The target is a DUF3846 domain-containing protein from Eubacteriales, possibly a single domain of it.

Target sequence: MMKNENTIKVLKIEPGKMPYEKEMVNDLEGIQAEVEGMFECVYLDNNCIAVVNEEGKLNGMELNRRIGNDIIAGPFFICGDSDDGEFISLTDEQMEVFASEFKDAPVFSGDEPEAQPRMIVTSFNY

Starting nanobody, numbered sequentially along the chain: QVQLVESGGGLVQAGGSLRLSCAASGSIFSGSMAGWYRQAPGKQRELVAAITKGGYALYADSVKGRFTLSRDNAKNTVYLQMNSLKPEDTAVYYCNVDDGSRYWGQGTQVTVSS

Structure prediction before any mutation:
């Protein structure tokens, strides 16, 4: 099985849907396919990482979930963070914790301050 | 506030090497995510290489084994060493740093002639 060394078990979280366990290809193309574009890492408690689309709000993707003081747009996944900084599989316990945390897909109005792209242009071209 | 300046681009023959630099004014924070993107005329921008906060480097399949991403924290600089260059690598290369706010450089042209 040539693919097992390059796959990891993650929690996939899509807008409006319950989180689900997924095996994904752990390379740049696989990561970008899961978040549908460029990615950003949001480091979580318990040695986990939320891997999100950095341009999700700029690209008009559907608002998905809150993480901290931010609203994430578009599909994202949660994986483990190894001591060496690698993306690794979630343990069963980590999977359960985050599946419970993100089980409810909230409804966003779109007017929330956190729904705006982080790269807000300062006013110099009116 | 961080400004990014790319350098090291230019014209090179196929099989040659270039080293791109992305210097930050101020500091590149330990654990900042950094990456290099490229865009050729008429093509979509693509992520070429990225290094995570924890130091994990990821490369596009098209450059794996030829390009190496590294950082020098003392100089607040991220490097992309590009070896065995091909005409298909011709593009404008953009540096990106994300420390909670996202920063882009202006881009540096890389042209690989056959």
């Amino acid at each position: 099985m040539m693919k097992n060394e390059n796959t990891i078990k993650v929690l996939k979280i899509e807008p409006g849907k319950m989180p689900y366990e997924k095996e994904m290809v752990n390379d740049l193309e696989g990561i970008q396919a899961e978040v549908e574009g460029m990615f950003e890492c949001v480091y979580l408690d318990n040695n986990c990482i939320a891997v999100v689309n950095e341009e999700g709000k700029l690209n008009g993707m559907e608002l998905n979930r809150r993480i901290g003081n931010d609203i994430i747009a578009g599909p994202f996944f949660i994986c483990g963070d190894s001591d060496d900084g690698e993306f690794i599989s979630l343990t069963d316990e980590q999977m359960e914790v985050f599946a419970s945390e993100f089980k409810d897909a909230p409804v966003f109005s779109g007017d929330e301050p956190e729904a705006q792209p982080r790269m807000i242009v300062t006013s110099f071209n009116y | 506030q961080v400004q990014l300046v790319e350098s090291g681009g230019g014209l090179v023959q196929a099989g040659g090497s270039l080293r791109l630099s992305c210097a930050a004014s101020g500091s590149i924070f330990s654990g900042s995510m950094a990456g290099w993107y490229r865009q050729a005329p008429g093509k979509q921008r693509e992520l070429v290489a990225a290094i995570t906060k924890g130091g994990y480097a990821l490369y596009a399949d098209s450059v794996k084994g030829r390009f190496t991403l590294s950082r020098d924290n003392a100089k607040n600089t991220v490097y992309l060493q590009m070896n065995s260059l091909k005409p298909e690598d011709t593009a404008v290369y953009y540096c990106n740093v994300d420390d909670g706010s996202r920063y882009w450089g202006q881009g540096t042209q890389v042209t690989v002639s056959s």

All structures and binding effects here are computed rather than measured, and they may be mistaken.

The first trial is Asp98→His, in the binder's CDR3. The starting design has no reliable modelled pose, so Asp98 has no contacts to assign. Would the variant outcompete it for the target? Yes, plausibly it would, by the prediction, and the substitution is kept. His98 lies against the target's Glu40 and Glu54 and hydrogen-bonds to both. Replacing a negative charge with a hydrogen-bond donor probably suits this acidic patch.

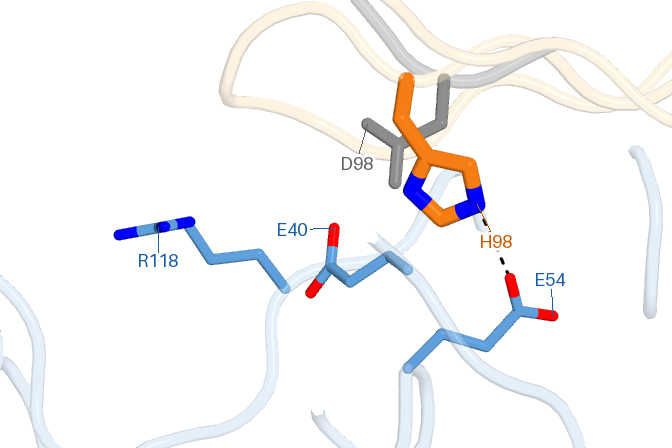
Asp98→His, with the old side chain gray, the new one orange and the target's Glu40, Glu54 and Arg118 blue. Dashes in these pictures mark polar contacts in a single prediction; the description keeps to bonds found in a majority of the models.

In CDR1, Met33 rests on the target's Phe39, Glu40 and Cys41. How does Met33→Gln look for binding? Promising: predicted binding improves, and this becomes the best design so far. Gln33 hydrogen-bonds to the backbone of the target's Phe39 and Cys41, so its amide seems to satisfy strand groups that methionine could only cover. Nearby, the binder's Thr52, Gly54 and Tyr56 gain contacts with the target's Cys41, Tyr43 and Asn26 respectively, while Thr52 loses a hydrogen bond to the target's Gly85 and His98 loses its bond to Glu40.

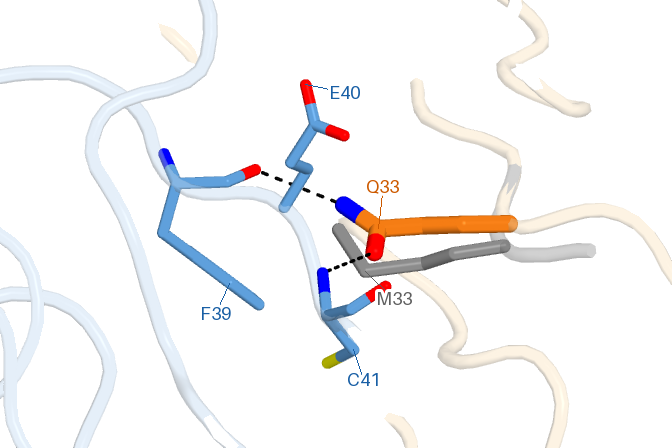
Met33→Gln beside the target's Phe39, Glu40 and Cys41.

Tyr56, in CDR2, hydrogen-bonds to the target's Asn26 and lies against Asn26, Glu86 and Phe87. What is the consequence of Tyr56→Arg? Predicted binding is reduced, so tyrosine stays. Arg56 still bonds to Asn26 and adds a salt bridge with Glu86, but the binder's Gln33 and Lys53 lose hydrogen bonds to the target's Cys41 and Tyr43. The new charge pair may not repay the loss of the ring and the disturbance nearby.

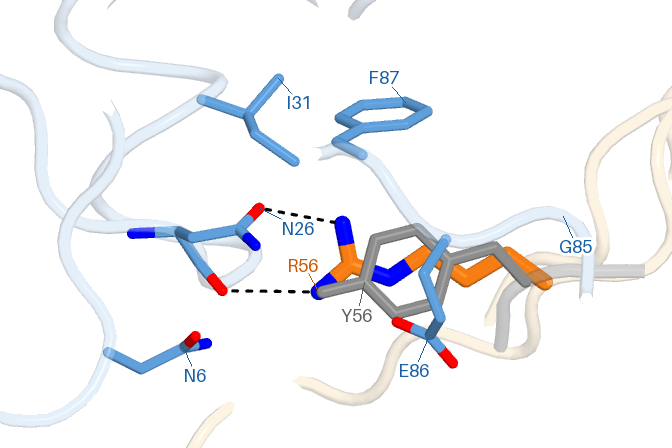
Tyr56→Arg near the target's Asn26, Glu86 and Phe87.

Arg102, in CDR3, forms a salt bridge with the target's Glu55, touches Ile120 and pairs backbone to backbone with Val121. Is the Arg102→Ser version a better binder than the best design so far? No, it is predicted to be poorer and is set aside. Ser102 keeps only the backbone bond, and the lost salt bridge and packing are the likely cost.

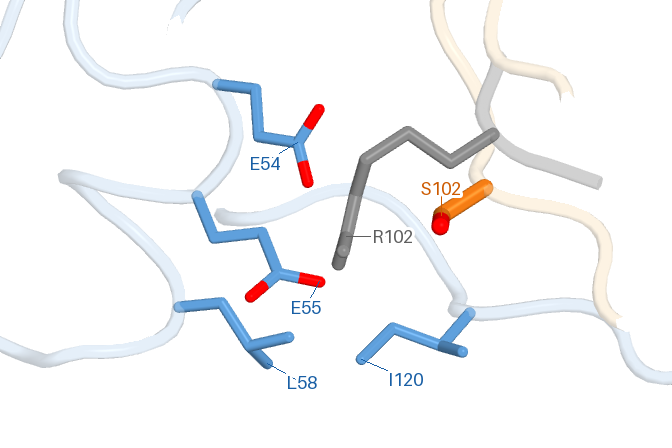
Arg102→Ser near the target's Glu54, Glu55 and Ile120.

The binder's His98 now touches and hydrogen-bonds to the target's Glu54. Would His98→Asp outcompete the best design so far? No, it would be expected to lose, and histidine remains. Although the binder's Tyr56 gains contact with the target's Gly85, Asp98 puts a negative charge close to Glu40 and Glu54. Repulsion is the natural inference, in agreement with the first trial.

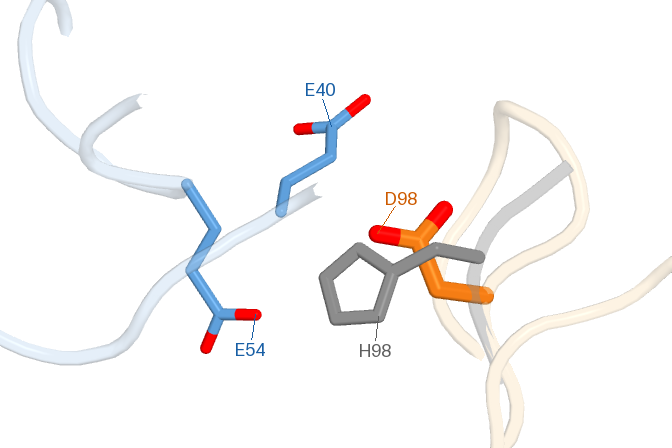
His98→Asp beside the target's Glu40 and Glu54.

Tyr103, in CDR3, sits against the target's Val121. How does Tyr103→Trp look for binding? Unremarkable, with predicted binding about the same, so it is not adopted. The larger ring rests on the target's Thr122 instead, apparently trading one contact for another of similar worth.

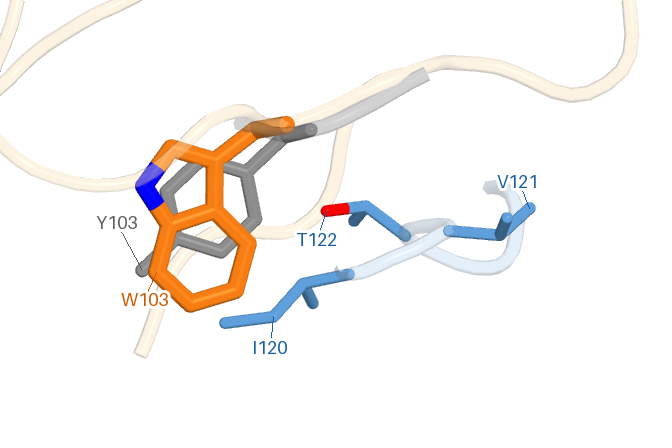
Tyr103→Trp near the target's Ile120, Val121 and Thr122.

Ser101, also in CDR3, makes no consistent contact with the target. What does Ser101→Asp do to binding? It leaves predicted binding essentially unaltered, and serine stays. Asp101 does form a salt bridge with the target's Arg118. Charge pairs exposed to water often contribute little, which may be the case here.

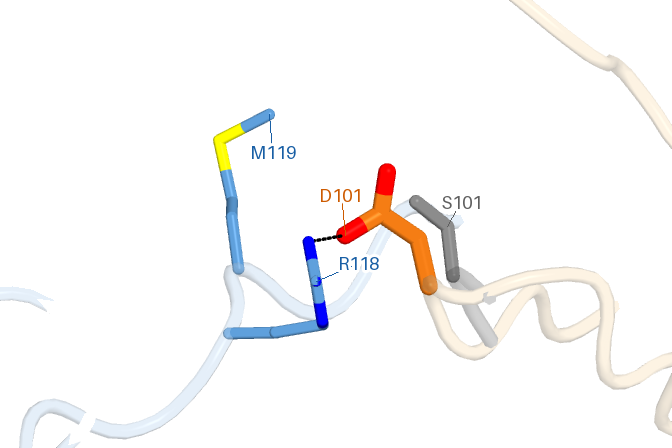
Ser101→Asp near the target's Arg118 and Met119.

His98→Asn replaces the binder's ring that bonds to the target's Glu54 with a small neutral amide. Is this version the better binder? No, the two are predicted to be on par, and histidine is retained. Asn98 hydrogen-bonds to the target's Glu40 instead, while the binder's Gln33 loses its bond to Cys41. Asparagine is close to aspartate in shape, which suggests that aspartate's trouble is its charge.

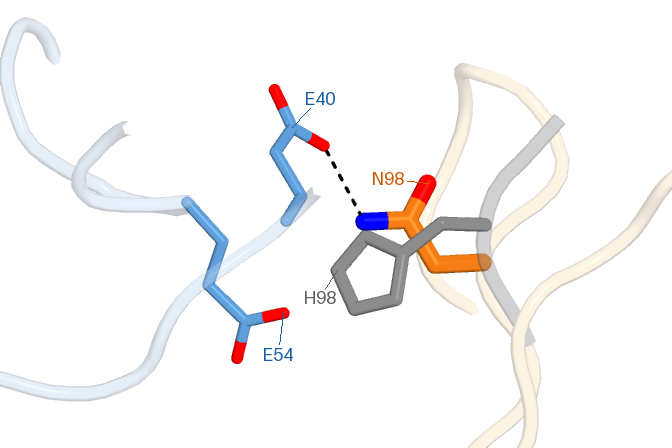
Asn98 in place of His98, beside the target's Glu40 and Glu54.

Gly54, in the binder's CDR2, hydrogen-bonds through its backbone to the target's Tyr43. Would Gly54→Ser outcompete the best design so far? No, the prediction has it losing, so glycine stays. Ser54 touches the target's Gly85 but lacks the Tyr43 bond, and the binder's Tyr56 no longer rests on Asn26. Glycine may allow a loop shape or a close approach that even a small side chain disturbs.

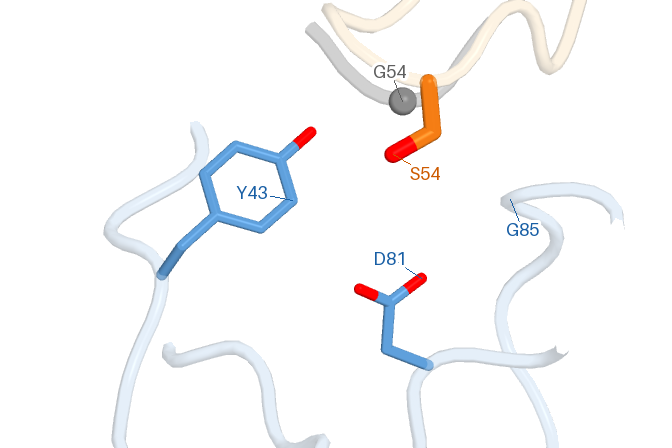
Gly54→Ser near the target's Tyr43, Asp81 and Gly85.

How does Tyr56→Pro look, given that this binder tyrosine bonds to the target's Asn26 and covers Glu86 and Phe87? Very poor: predicted binding deteriorates sharply, and the substitution is dropped. No dependable pose emerges, so there are no new contacts to read. Proline removes the aromatic ring and the backbone NH and restricts the chain, any of which could unsettle CDR2.

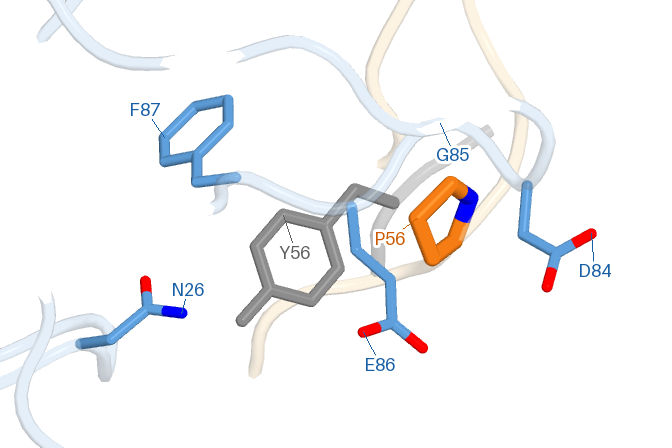
Tyr56→Pro with the target's Asn26, Gly85, Glu86 and Phe87.

Tyr56→Arg/Arg102→Ser alters two binder residues together, one touching the target's Asn26, Glu86 and Phe87 and the other Glu55, Ile120 and Val121. What is the consequence for binding? It is predicted to fall, and the pair is discarded. Arg56 again bonds to Asn26 and pairs with Glu86, while Ser102 only grazes the target's Glu54. Each substitution is unfavorable alone, and neither appears to rescue the other.

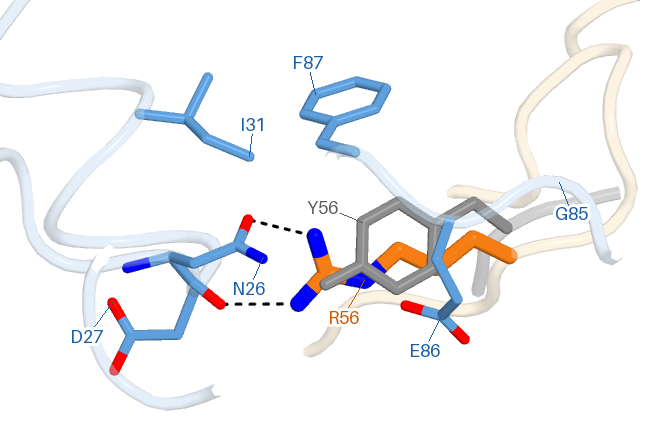
Tyr56→Arg, from the double substitution, near the target's Asn26, Glu86 and Phe87.

His98→Lys/Arg102→Ser replaces the binder's partners for the target's Glu54 and Glu55, the arginine also touching Ile120 and Val121. Is this version a better binder than the best design so far? Yes, it is predicted to be, and both substitutions are carried forward. Lys98 lies against the target's Glu40 and Glu54 and forms a salt bridge with Glu54, while Ser102 just brushes Val121. The binder's Tyr37 gains contact with Glu54, and its Thr52 and Tyr56 engage the target's Gly85, although CDR2 gives up contacts with Cys41, Tyr43 and Asn26. Since Arg102→Ser alone is unfavorable, the lysine probably drives the gain, but it is never tried without the serine.

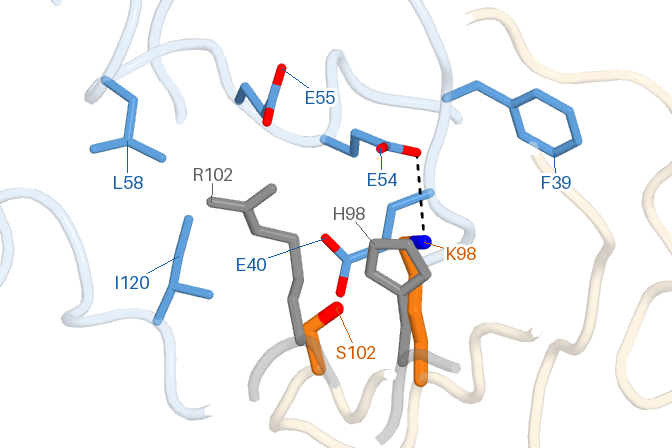
His98→Lys/Arg102→Ser near the target's Glu40, Glu54, Glu55 and Ile120.

Lys53, in CDR2, rests on the target's Tyr43 and hydrogen-bonds to it through its own backbone. Would Lys53→Arg outcompete the best design so far? Yes, it is expected to, and it takes that place. Arg53 keeps both interactions and adds a salt bridge with the target's Asp81. Its longer reach and broad charged end probably let it engage the acid without leaving the tyrosine.

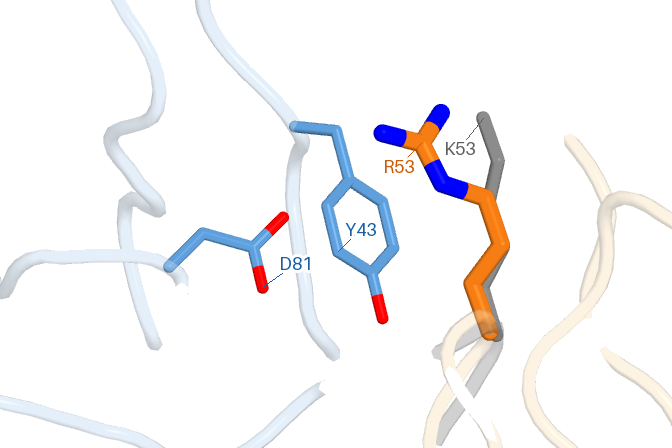
Lys53→Arg beside the target's Tyr43 and Asp81.

The binder's Arg53 now holds the target's Tyr43 and Asp81, while its Gly54 only skims Asp84 and Gly85. How does Arg53→Asn/Gly54→His look for binding? Poor; predicted binding declines, and neither is kept. Asn53 merely touches Tyr43, while His54 takes over hydrogen bonding to Tyr43 and Asp81. The binder's Thr52 and Tyr56 shift from the target's Gly85 toward Phe39, Cys41 and Asn26, and its Tyr37 leaves Glu54. Losing either the salt bridge or the glycine could be responsible, and this trial cannot separate them.

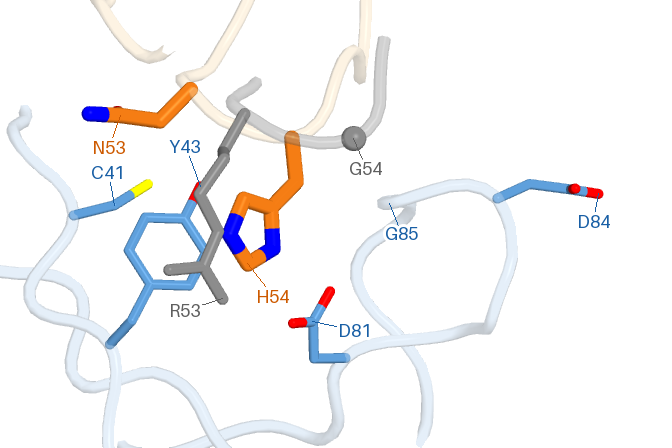
Arg53→Asn/Gly54→His near the target's Tyr43, Asp81, Asp84 and Gly85.

The binder's Lys98 lies against the target's Glu40 and Glu54, forming a salt bridge with the latter. What follows from Lys98→Arg? Predicted binding is greatly reduced, so lysine stays. Arg98 forms salt bridges with both glutamates, yet the binder's Arg53 loses its own with the target's Asp81. The local contacts do not explain so large a drop. Perhaps the bulkier group shifts the whole binder, but positive charge alone is evidently not enough here.

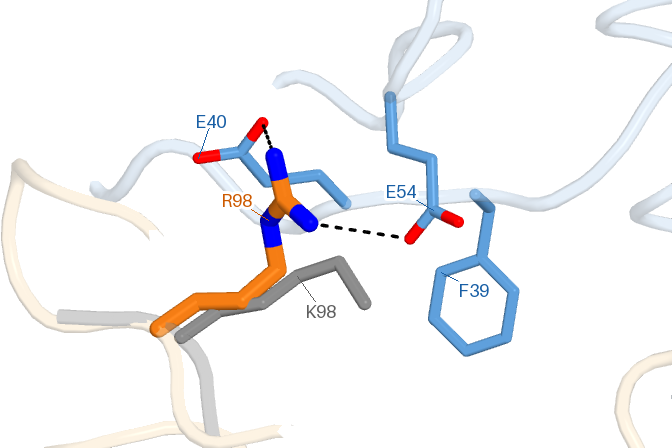
Lys98→Arg beside the target's Phe39, Glu40 and Glu54.

The binder's Ser101 still has no lasting contact with the target. Is the Ser101→Ala version the better binder? No, they are computed to be about level, and serine remains. Ala101 finds no regular partner either. Together with the aspartate result, this suggests that the position contributes little.

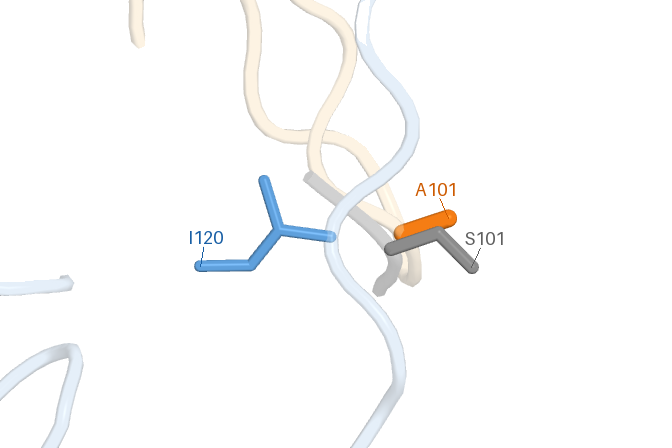
Ser101→Ala near the target's Ile120.

In CDR2, Thr52 hydrogen-bonds to the backbone of the target's Gly85 and touches Phe87, while Gly54 sits lightly by Asp84 and Gly85. Would Thr52→Gln/Gly54→Tyr outcompete the best design so far? No, it is predicted to lose heavily and is not kept. Gln52 makes only glancing contacts, and Tyr54 rests on the target's Asp84. The binder's Gln33 loses both backbone bonds, to the target's Phe39 and Cys41, and its Ala50 comes off Phe39. The added bulk may push the binder away from that strand, though neither substitution can be blamed alone.

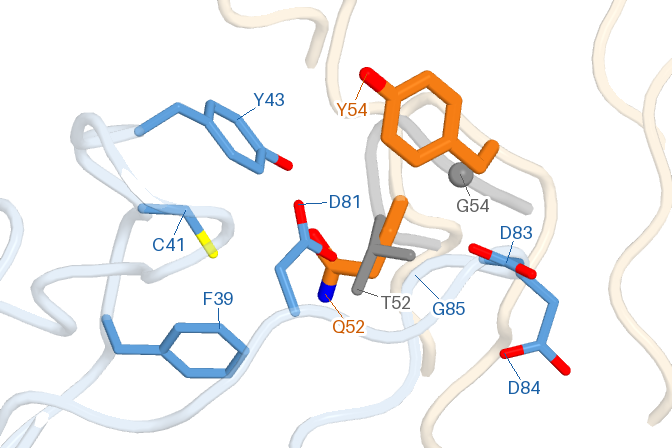
Thr52→Gln/Gly54→Tyr near the target's Phe39, Cys41, Asp84 and Gly85.

The best design overall carries Met33→Gln/Lys53→Arg/Asp98→Lys/Arg102→Ser. It is predicted to bind far better than the start, with a confidently modelled interface.

Final sequence: QVQLVESGGGLVQAGGSLRLSCAASGSIFSGSQAGWYRQAPGKQRELVAAITRGGYALYADSVKGRFTLSRDNAKNTVYLQMNSLKPEDTAVYYCNVKDGSSYWGQGTQVTVSS

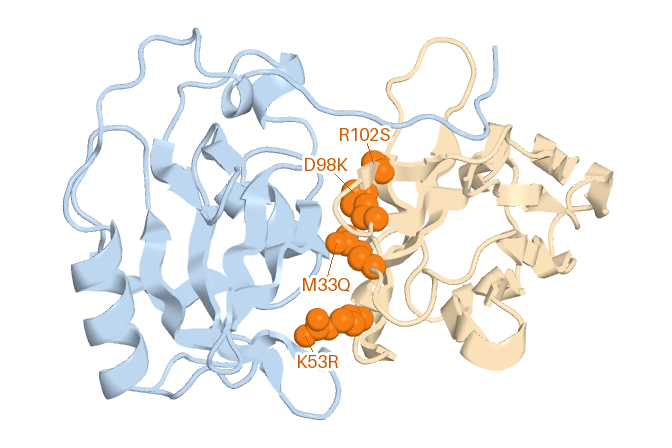
The final complex, with the target pale blue, the binder pale orange and side chains that differ from the start as orange spheres.

The predictions favor a binder that meets this target's exposed backbone and acidic side chains with well-fitted polar groups. Glutamine at binder position 33 bonds to the backbone of the target's Phe39 and Cys41, and arginine at 53 spans Tyr43 and Asp81. At 98, facing the target's Glu40 and Glu54, lysine does best, as tested alongside Ser102. Histidine and asparagine are comparable to each other there, while aspartate and arginine are best avoided.

In CDR2, the predictions favor keeping the compact Thr52 and the aromatic Tyr56 against the target's Gly85 to Phe87 stretch, with glycine at 54. Every variant with a side chain at 54 fares worse, as do arginine and especially proline at 56. Binder positions 101 and 103 tolerate the substitutions tried without gaining from them, and serine at 102 is not favored on its own.

The remaining modelled contacts are untested by substitution. The binder's Leu47, Ala50 and Leu58 gather around the target's Phe39, its Tyr37 bonds to Glu54, its Lys64 pairs with Asp27, and its Leu4 and Trp104 bond through their backbones to Ser123. Its Asp61 still sits near the like charges of the target's Asp27 and Glu29. Throughout, the predictions favor preserving the neighboring contacts, since a new salt bridge does not by itself make a better design.